# Mutating a nanobody against a DUF4440 domain-containing protein

The target is a bacterial DUF4440 domain-containing protein.

Target sequence: MKATHTKQAIREAMDHLIDRATNFDIEALDTIYHEDFHTTLIMPDSTVQTFNKIEFKAHFAKQAEEGKTQLNTWAEWHDYHILGDSAVCVLSRKHSGMNGEEMKLLCNIELRFEDGRWQVLREQIFLRPLTEA

Starting nanobody, numbered sequentially along the chain: QVQLQESGGGLVQAGGSLRLSCAASGSIFSAILMGWYRQAPGKLRELVAAIDYGGRTRYADSVKGRFTISRDNAKNTVYLQMNSLKAEDTAVYYCNALVLAPLDLVGYWGQGTQVTVSS

Here is the predicted structure of the unmutated complex.
Amino acid sequence: MKATHTKQAIREAMDHLIDRATNFDIEALDTIYHEDFHTTLIMPDSTVQTFNKIEFKAHFAKQAEEGKTQLNTWAEWHDYHILGDSAVCVLSRKHSGMNGEEMKLLCNIELRFEDGRWQVLREQIFLRPLTEA
Amino acid sequence: QVQLQESGGGLVQAGGSLRLSCAASGSIFSAILMGWYRQAPGKLRELVAAIDYGGRTRYADSVKGRFTISRDNAKNTVYLQMNSLKAEDTAVYYCNALVLAPLDLVGYWGQGTQVTVSS
Repeated sequence: MKATHTKQAIREAMDHLIDRATNFDIEALDTIYHEDFHTTLIMPDSTVQTFNKIEFKAHFAKQAEEGKTQLNTWAEWHDYHILGDSAVCVLSRKHSGMNGEEMKLLCNIELRFEDGRWQVLREQIFLRPLTEA
Repeated sequence: QVQLQESGGGLVQAGGSLRLSCAASGSIFSAILMGWYRQAPGKLRELVAAIDYGGRTRYADSVKGRFTISRDNAKNTVYLQMNSLKAEDTAVYYCNALVLAPLDLVGYWGQGTQVTVSS
């Protein structure tokens, strides 16, 4: 088993993504996200929206211009799976942009090992409202 | 800096109409969800209407059939057409936008515009 192809290596790649994303590091994110990246958002009413890398970066670049403070760094890790140069990671994140209100994001992340590093190829993000227990 | 600017509020007689507008300042700005919330004195802020990037709409039961949300992507603007207004619609109306971020969403709020419905 290569040192690059372990659950620890996937976790380190995801920790790096969270660190750079929450600090609006556009240049780092451009190298973390694969050139063919797509993200899919699933809203609480099950409507679906998909964005390619260009669209995704445009949203994020605008926020970086505005000097946003660090986003929420909390994550809860549920699963990791590696098969060859592909990996899947499942985690929960807190939604940090709704003033005075937190929501959960359940994230399914597909990674690809390419060009000597793990890159994020797909995200599927389920926005979950905070509900009673 | 991105700001959401509401306009179109004011005083109106019951049964009347108002059209609220919310414009996002700045260059290209493409929110995944835009919407209107309202807050009356002593009440919690509640969703009124929302419209997503693809144009799908959602309404609170109390306004369904009377209010219509729409968006003009070229102007980065969302509208709320408010018909058959009732005294119960009196509130400060806030524009909201959610923008995509890596593994996150970021929300923006406007300053609010007062709508007062007189009998």

Every structure and outcome here is a computational prediction, and binding has not been measured.

## p.Gly26Gln, p.Ile28Gln and p.Gly107Tyr

With p.Gly26Gln and p.Ile28Gln in CDR1 and p.Gly107Tyr in CDR3, the mutant ranks about level with the parent sequence, which is retained. Gln26 finds no stable partner, Gln28 leans on target Lys62, and Tyr107 reaches target His95, Gly97 and Met98. The added contacts bring no evident benefit.

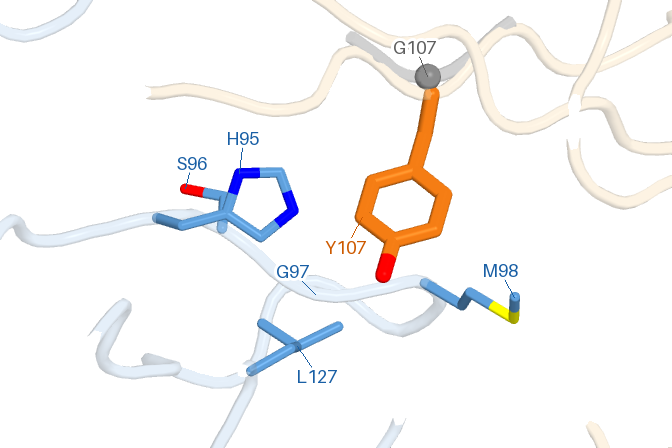
Mutation p.Gly107Tyr near target His95, Gly97 and Met98, with the old side chain gray, the new one orange and target residues blue. Only one of the repeated predictions is pictured each time, with dashes for its possible hydrogen bonds; the text follows the consensus of the predictions, so the two can differ.

## p.Ser27Arg, p.Pro102Lys and p.Leu105Asn

Combining p.Ser27Arg in CDR1 with p.Pro102Lys and p.Leu105Asn in CDR3 gives weaker predicted binding, and no reliable pose emerges. In the parent sequence, Pro102 rests against target Ala21, Phe56 and Phe60, and the binder's Leu105 against target His95, Leu105 and Leu127. Charged or polar replacements probably suit these largely hydrophobic surfaces poorly.

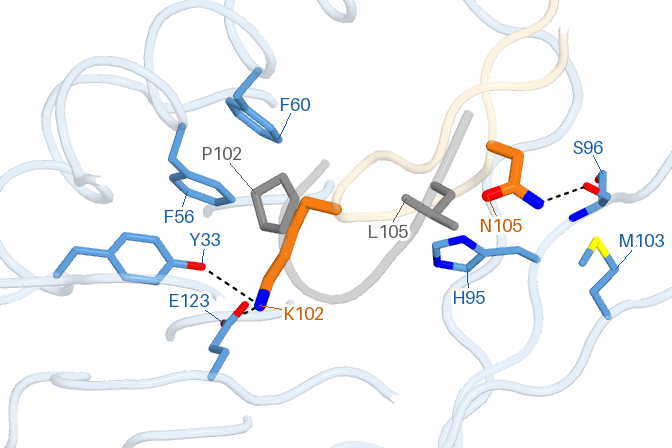
Mutations p.Pro102Lys and p.Leu105Asn near target Phe56, Phe60 and His95.

## p.Leu103Thr and p.Asp104Gly

The CDR3 mutant carrying p.Leu103Thr and p.Asp104Gly ranks worse and cannot be placed with confidence. Leu103 normally lies among target Leu17, Cys107, Ile109 and Glu123, while Asp104 forms a salt bridge with target Arg93. Glycine removes that polar anchor and may loosen the loop.

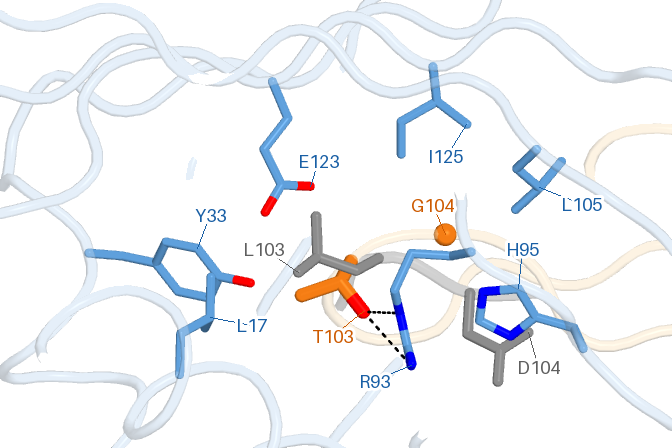
Mutations p.Leu103Thr and p.Asp104Gly near target Leu17, Arg93 and His95.

## p.Asp52Asn and p.Leu103Trp

Together, p.Asp52Asn in CDR2 and p.Leu103Trp in CDR3 are expected to reduce affinity. The pose is uncertain, but tryptophan may be too bulky for the space between target Leu17 and Ile109. Neutralizing Asp52, which adjoins target Gln49, could also contribute.

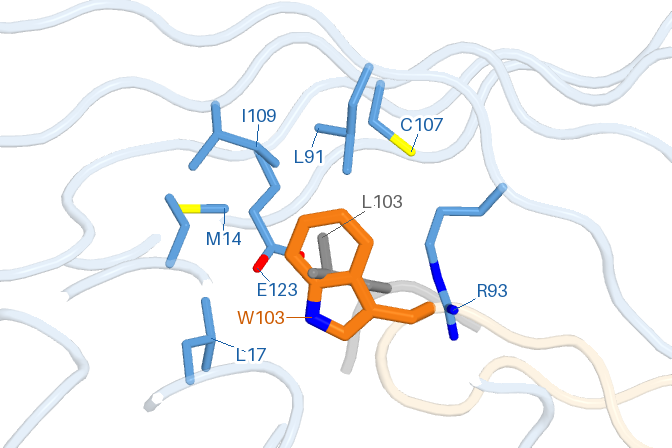
Mutation p.Leu103Trp near target Leu17, Cys107 and Ile109.

## p.Gly26Thr, p.Ile28Thr and p.Leu103Pro

With p.Gly26Thr and p.Ile28Thr in CDR1 and p.Leu103Pro in CDR3, predicted binding is far weaker and the pose unresolved. The original CDR1 residues only graze target Lys62, so suspicion falls on the proline, which could distort a backbone that hydrogen-bonds to target Arg93.

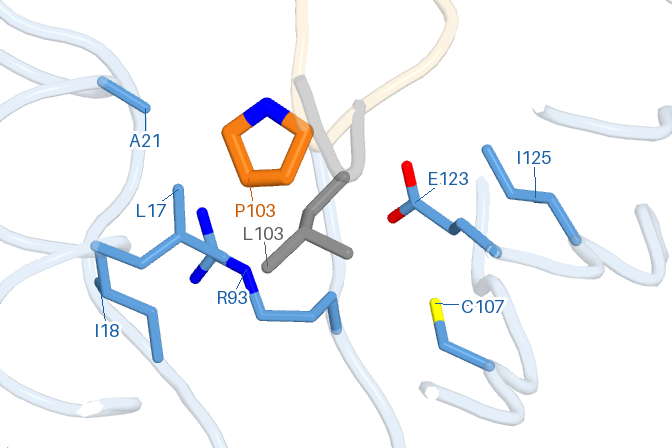
Mutation p.Leu103Pro near target Leu17, Arg93 and Glu123.

## p.Ile28Asn, p.Asp52Arg and p.Leu100Phe

The mutations p.Ile28Asn, p.Asp52Arg and p.Leu100Phe, one in each CDR, come out behind in the prediction, without a dependable pose. Leu100 fits against target Phe51, Phe56 and His59, where a rigid ring may be crowded. The charge reversal at binder position 52 is another possible cause.

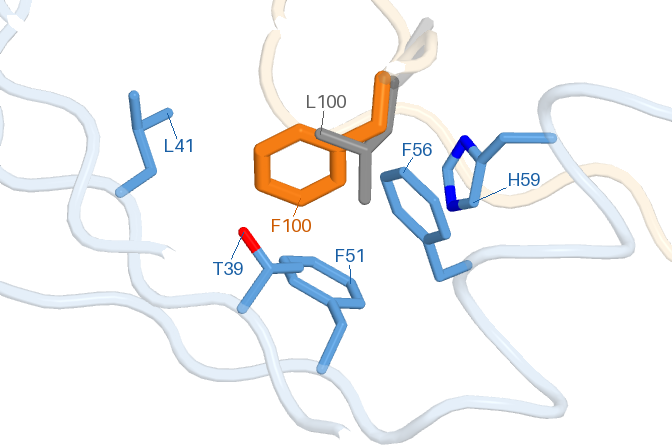
Mutation p.Leu100Phe near target Phe51, Phe56 and His59.

## p.Leu98Met, p.Leu105Val and p.Gly107Ala

The CDR3 mutant with p.Leu98Met, p.Leu105Val and p.Gly107Ala is expected to be a stronger binder and becomes the parent sequence. Binder residue 98 shifts from target Met98 to Leu127. Val105 gives up leucine's side-chain contacts but keeps the backbone hydrogen bond to target His95, and Ala107 adds another. The loop may settle better here, although no single mutation can be credited.

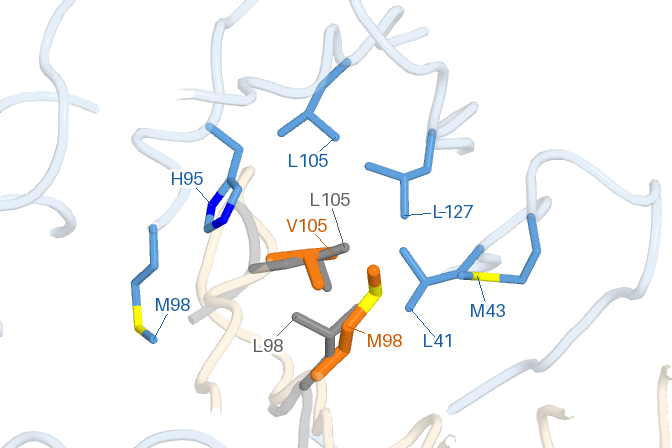
Mutations p.Leu105Val and p.Leu98Met near target His95, Met98 and Leu127.

## p.Leu103Ala and p.Asp104Asn

Introducing p.Leu103Ala and p.Asp104Asn into CDR3 makes predicted binding far stronger, and both are carried forward. Ala103 gives up leucine's contacts with target Leu17 and Ile109, but its backbone now hydrogen-bonds to target Glu123 as well as Arg93. Asn104 loses the salt bridge, instead lying along target Arg93 and bonding to the backbone of target Lys94. A smaller residue at 103 may let the loop seat closer to these strands.

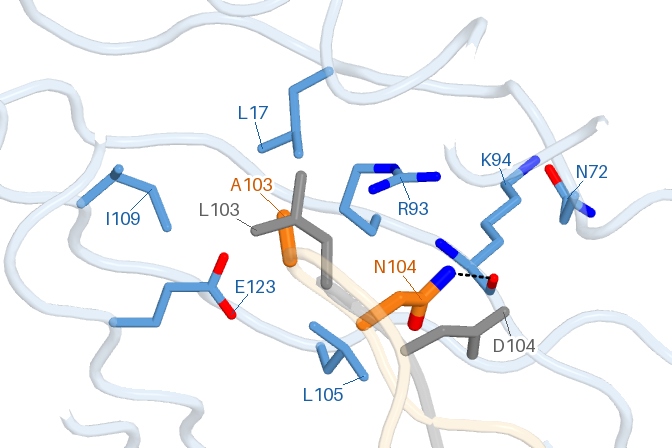
Mutations p.Leu103Ala and p.Asp104Asn near target Arg93, Lys94 and Glu123.

## p.Arg58Gln and p.Val99Leu

Pairing p.Arg58Gln in CDR2 with p.Val99Leu in CDR3 gives a mutant that ranks far worse. Leu99 meets target Gln63 more fully than valine does, while Gln58, like the arginine, only skims target Asp45. Binder Ile32 and Tyr53 lose their backbone hydrogen bonds to target Gln49, suggesting an unfavorable shift in the pose.

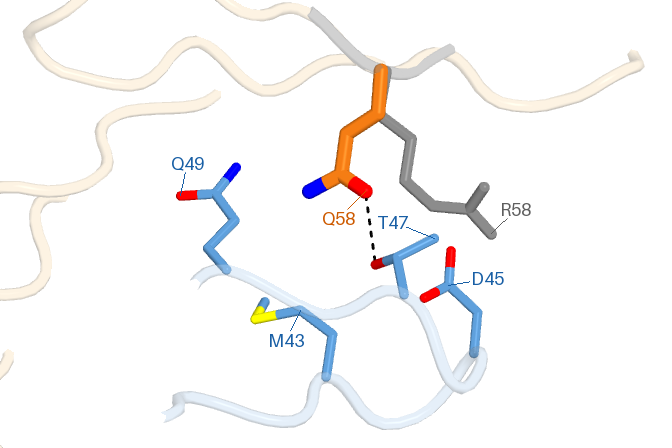
Mutation p.Arg58Gln near target Asp45, Thr47 and Gln49, with the old binder superposed on the new pose.

## p.Ser30Thr and p.Ile32Val

In CDR1, p.Ser30Thr and p.Ile32Val are expected to enhance affinity, and the mutant replaces the parent sequence. Thr30 stays against target His59 without serine's backbone hydrogen bond. Val32 keeps its hold on target Gln49 and Phe51 but draws back from Leu41. These local changes hardly explain the gain, though new contacts from binder Ala107 to target His95 and binder Tyr108 to target Thr69 may help.

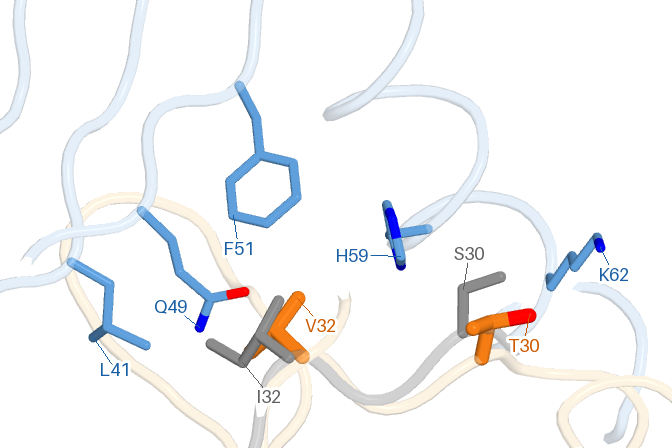
Mutations p.Ile32Val and p.Ser30Thr near target Gln49, Phe51 and His59.

## p.Asp52Thr and p.Ala103Asn

The mutant bearing p.Asp52Thr in CDR2 and p.Ala103Asn in CDR3 is expected to be a much weaker binder. Asn103 reaches target Leu17 and makes side-chain hydrogen bonds to target Arg93 and Glu123, which may not repay the cost of burying an amide. Thr52 loosens the contact with target Gln49, and framework Arg45 loses its salt bridge to target Glu101.

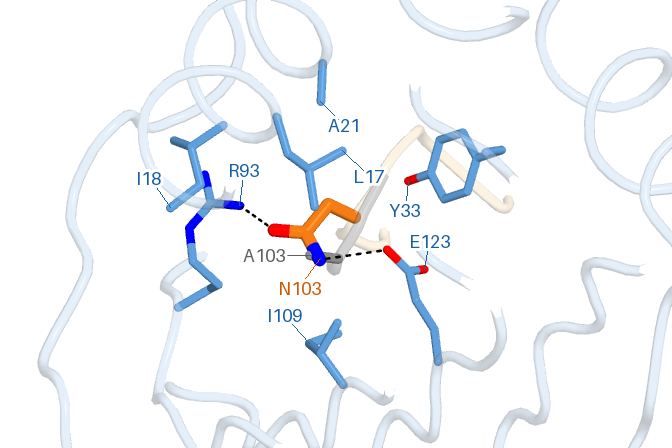
Mutation p.Ala103Asn near target Leu17, Arg93 and Glu123.

## p.Leu33Phe and p.Val99Thr

With p.Leu33Phe in CDR1 and p.Val99Thr in CDR3, the mutant ranks worse. Phe33 merely reproduces leucine's contact with target Met43, while the more polar Thr99 has less contact with target Gln63 than valine. Framework Trp109 also loses its hydrogen bond to target Gly97, so the cost may extend beyond the mutated sites.

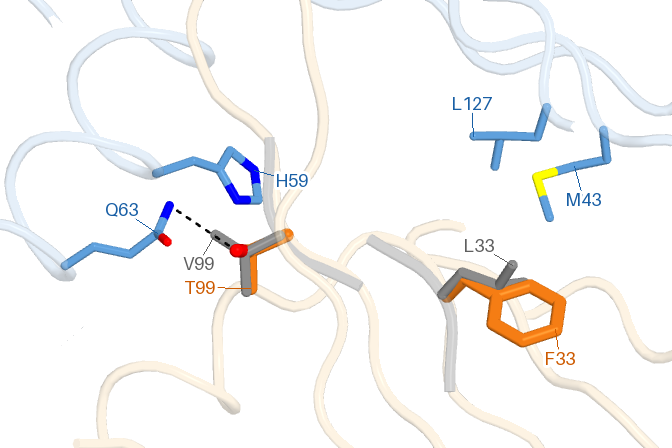
Mutations p.Leu33Phe and p.Val99Thr near target Met43 and Gln63.

## p.Asp52Glu and p.Leu100Gly

Predicted binding is much weaker with p.Asp52Glu in CDR2 and p.Leu100Gly in CDR3. Gly100 preserves the backbone hydrogen bond to target Gln63 but leaves no side chain against target Phe51 and Phe56. The longer Glu52 bonds to target Thr47, yet brings its negative charge close to target Asp45. Both lost packing and repulsion plausibly contribute.

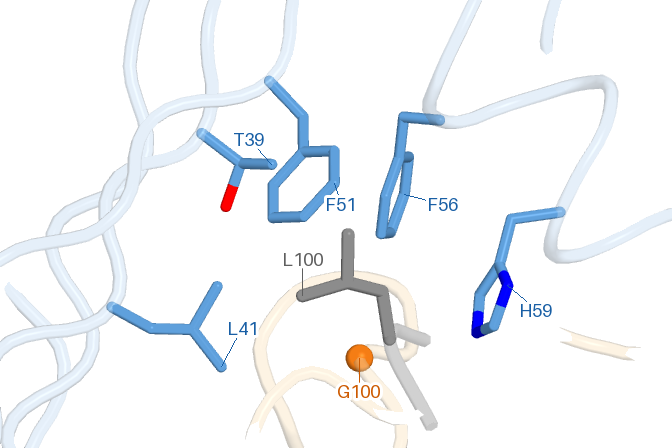
Mutation p.Leu100Gly near target Leu41, Phe51 and Phe56.

## p.Met34Leu, p.Arg56Ile and p.Val99Phe

Spread across the three CDRs, p.Met34Leu, p.Arg56Ile and p.Val99Phe come out ahead in the prediction and enter the parent sequence. Residue 34 has no lasting target contact in either form, and Ile56 gives up arginine's contact with target Thr47. Phe99 lies against target Gln63, perhaps offering a broader face than valine. Framework Gln1 and Val2 gain contacts with target Glu66, though the mutation responsible is unclear.

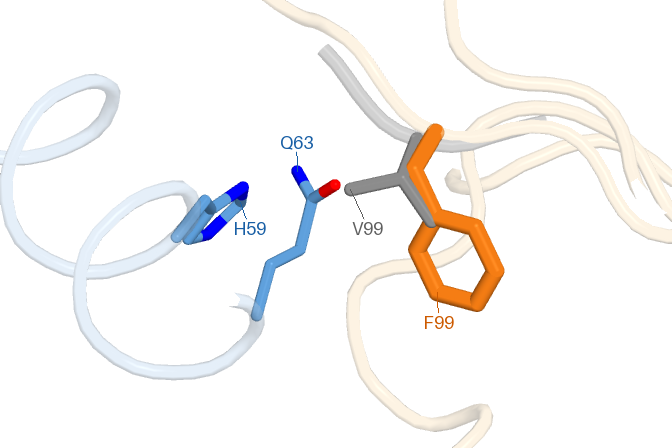
Mutation p.Val99Phe near target His59 and Gln63.

## p.Arg58Asn, p.Phe99Asn and p.Val105Gln

Taken together, p.Arg58Asn in CDR2 and p.Phe99Asn and p.Val105Gln in CDR3 rank far worse, leaving no trustworthy pose. In the parent sequence, Arg58 forms a salt bridge with target Asp45, Phe99 covers target Gln63, and Val105 touches target His95 and Leu105. Neutral amides probably replace neither the charge nor the nonpolar surfaces.

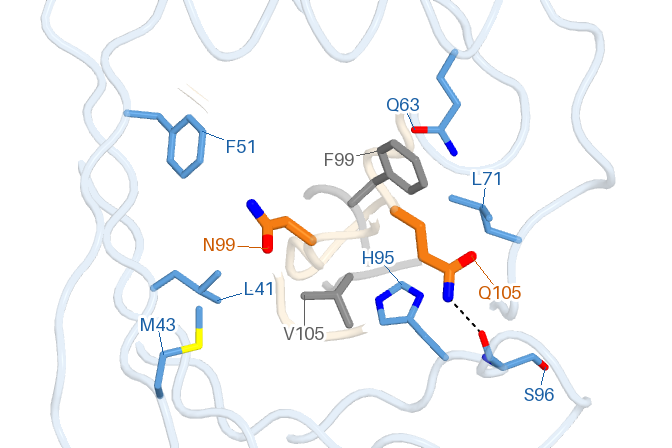
Mutations p.Val105Gln and p.Phe99Asn near target Gln63, Leu71 and His95.

## p.Thr30Phe, p.Phe99Asn and p.Ala103Thr

Combining p.Thr30Phe in CDR1 with p.Phe99Asn and p.Ala103Thr in CDR3 is expected to reduce affinity. Phe30 reaches target Lys62, and Asn99 leaves target Gln63 to hydrogen-bond with His59. Thr103 touches target Ile109 and bonds to Arg93 through its side chain instead of its backbone. The new polar contacts apparently do not compensate for those surrendered.

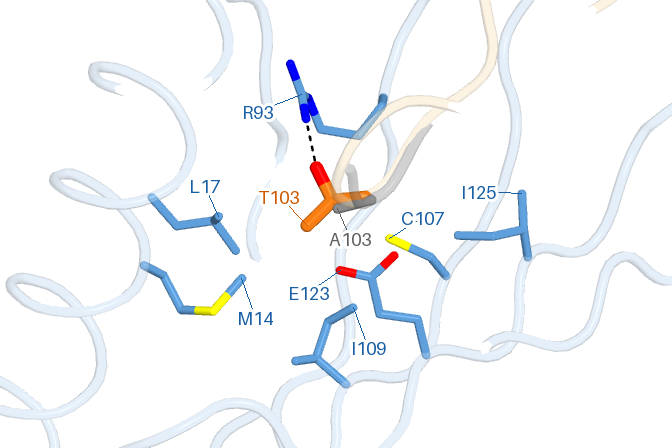
Mutation p.Ala103Thr near target Arg93, Ile109 and Glu123.

## p.Gly54Lys, p.Asn96Thr and p.Ala101Asn

The mutant with p.Gly54Lys in CDR2 and p.Asn96Thr and p.Ala101Asn in CDR3 comes out behind in the prediction. Lys54 and Thr96 lose their predecessors' faint contacts with target Gln49 and Leu130. Asn101 presses on target Phe60 and bonds to Gln63, but may crowd a site that alanine only brushes. Binder Tyr53 also loses its backbone bond to target Gln49.

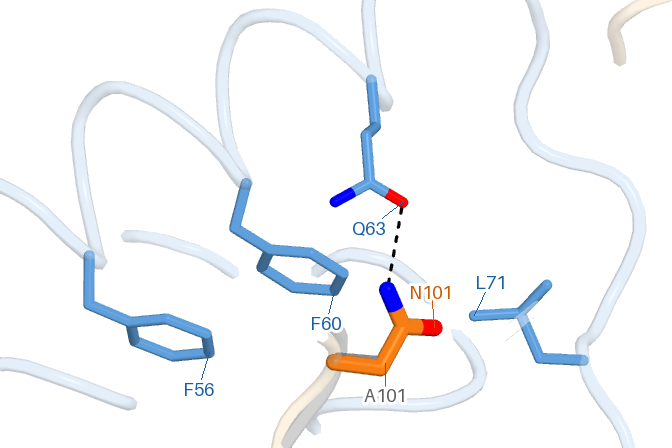
Mutation p.Ala101Asn near target Phe56, Phe60 and Gln63.

## The final design and the target's preferences

The best design is the parent sequence established by p.Met34Leu, p.Arg56Ile and p.Val99Phe. It also carries p.Ser30Thr, p.Ile32Val, p.Leu98Met, p.Leu103Ala, p.Asp104Asn, p.Leu105Val and p.Gly107Ala, ranks far better than the start, and has a confidently modelled interface.

Final sequence: QVQLQESGGGLVQAGGSLRLSCAASGSIFTAVLLGWYRQAPGKLRELVAAIDYGGITRYADSVKGRFTISRDNAKNTVYLQMNSLKAEDTAVYYCNAMFLAPANVVAYWGQGTQVTVSS

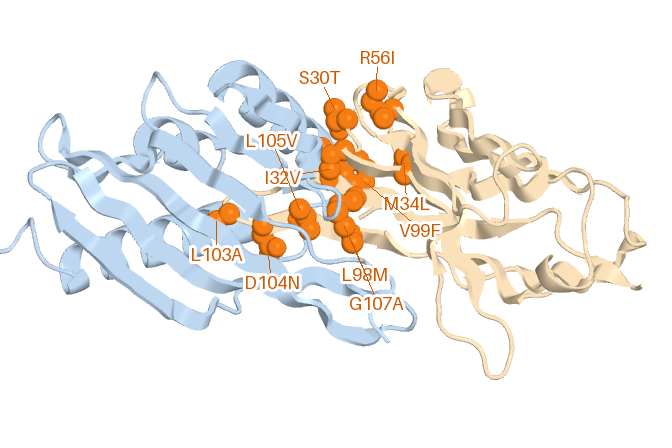
The final complex, with the target pale blue, the binder pale orange and side chains that differ from the start as orange spheres.

Because mutations were made in groups, preferences at single positions remain inferences. The predictions favor a CDR3 that sets Leu100 and Pro102 against the hydrophobic surface around target Phe51, Phe56 and Phe60, with a small Ala101 between them. They favor Ala103, whose backbone bonds to target Arg93 and Glu123, beside a neutral Asn104 that bonds to target Lys94. Phe99 suits target Gln63, and the nonpolar Met98 and Val105 suit target Leu127 and His95, respectively.

Outside CDR3, the predictions favor Thr30 against target His59, backbone bonds from Val32 and Tyr53 to target Gln49, a short Asp52, and a positive Arg58 opposite target Asp45. They disfavor bulk, proline or polar side chains at binder position 103, polar residues at 99 and 105, replacement of Leu100 or Pro102, and negative charge extended toward target Asp45.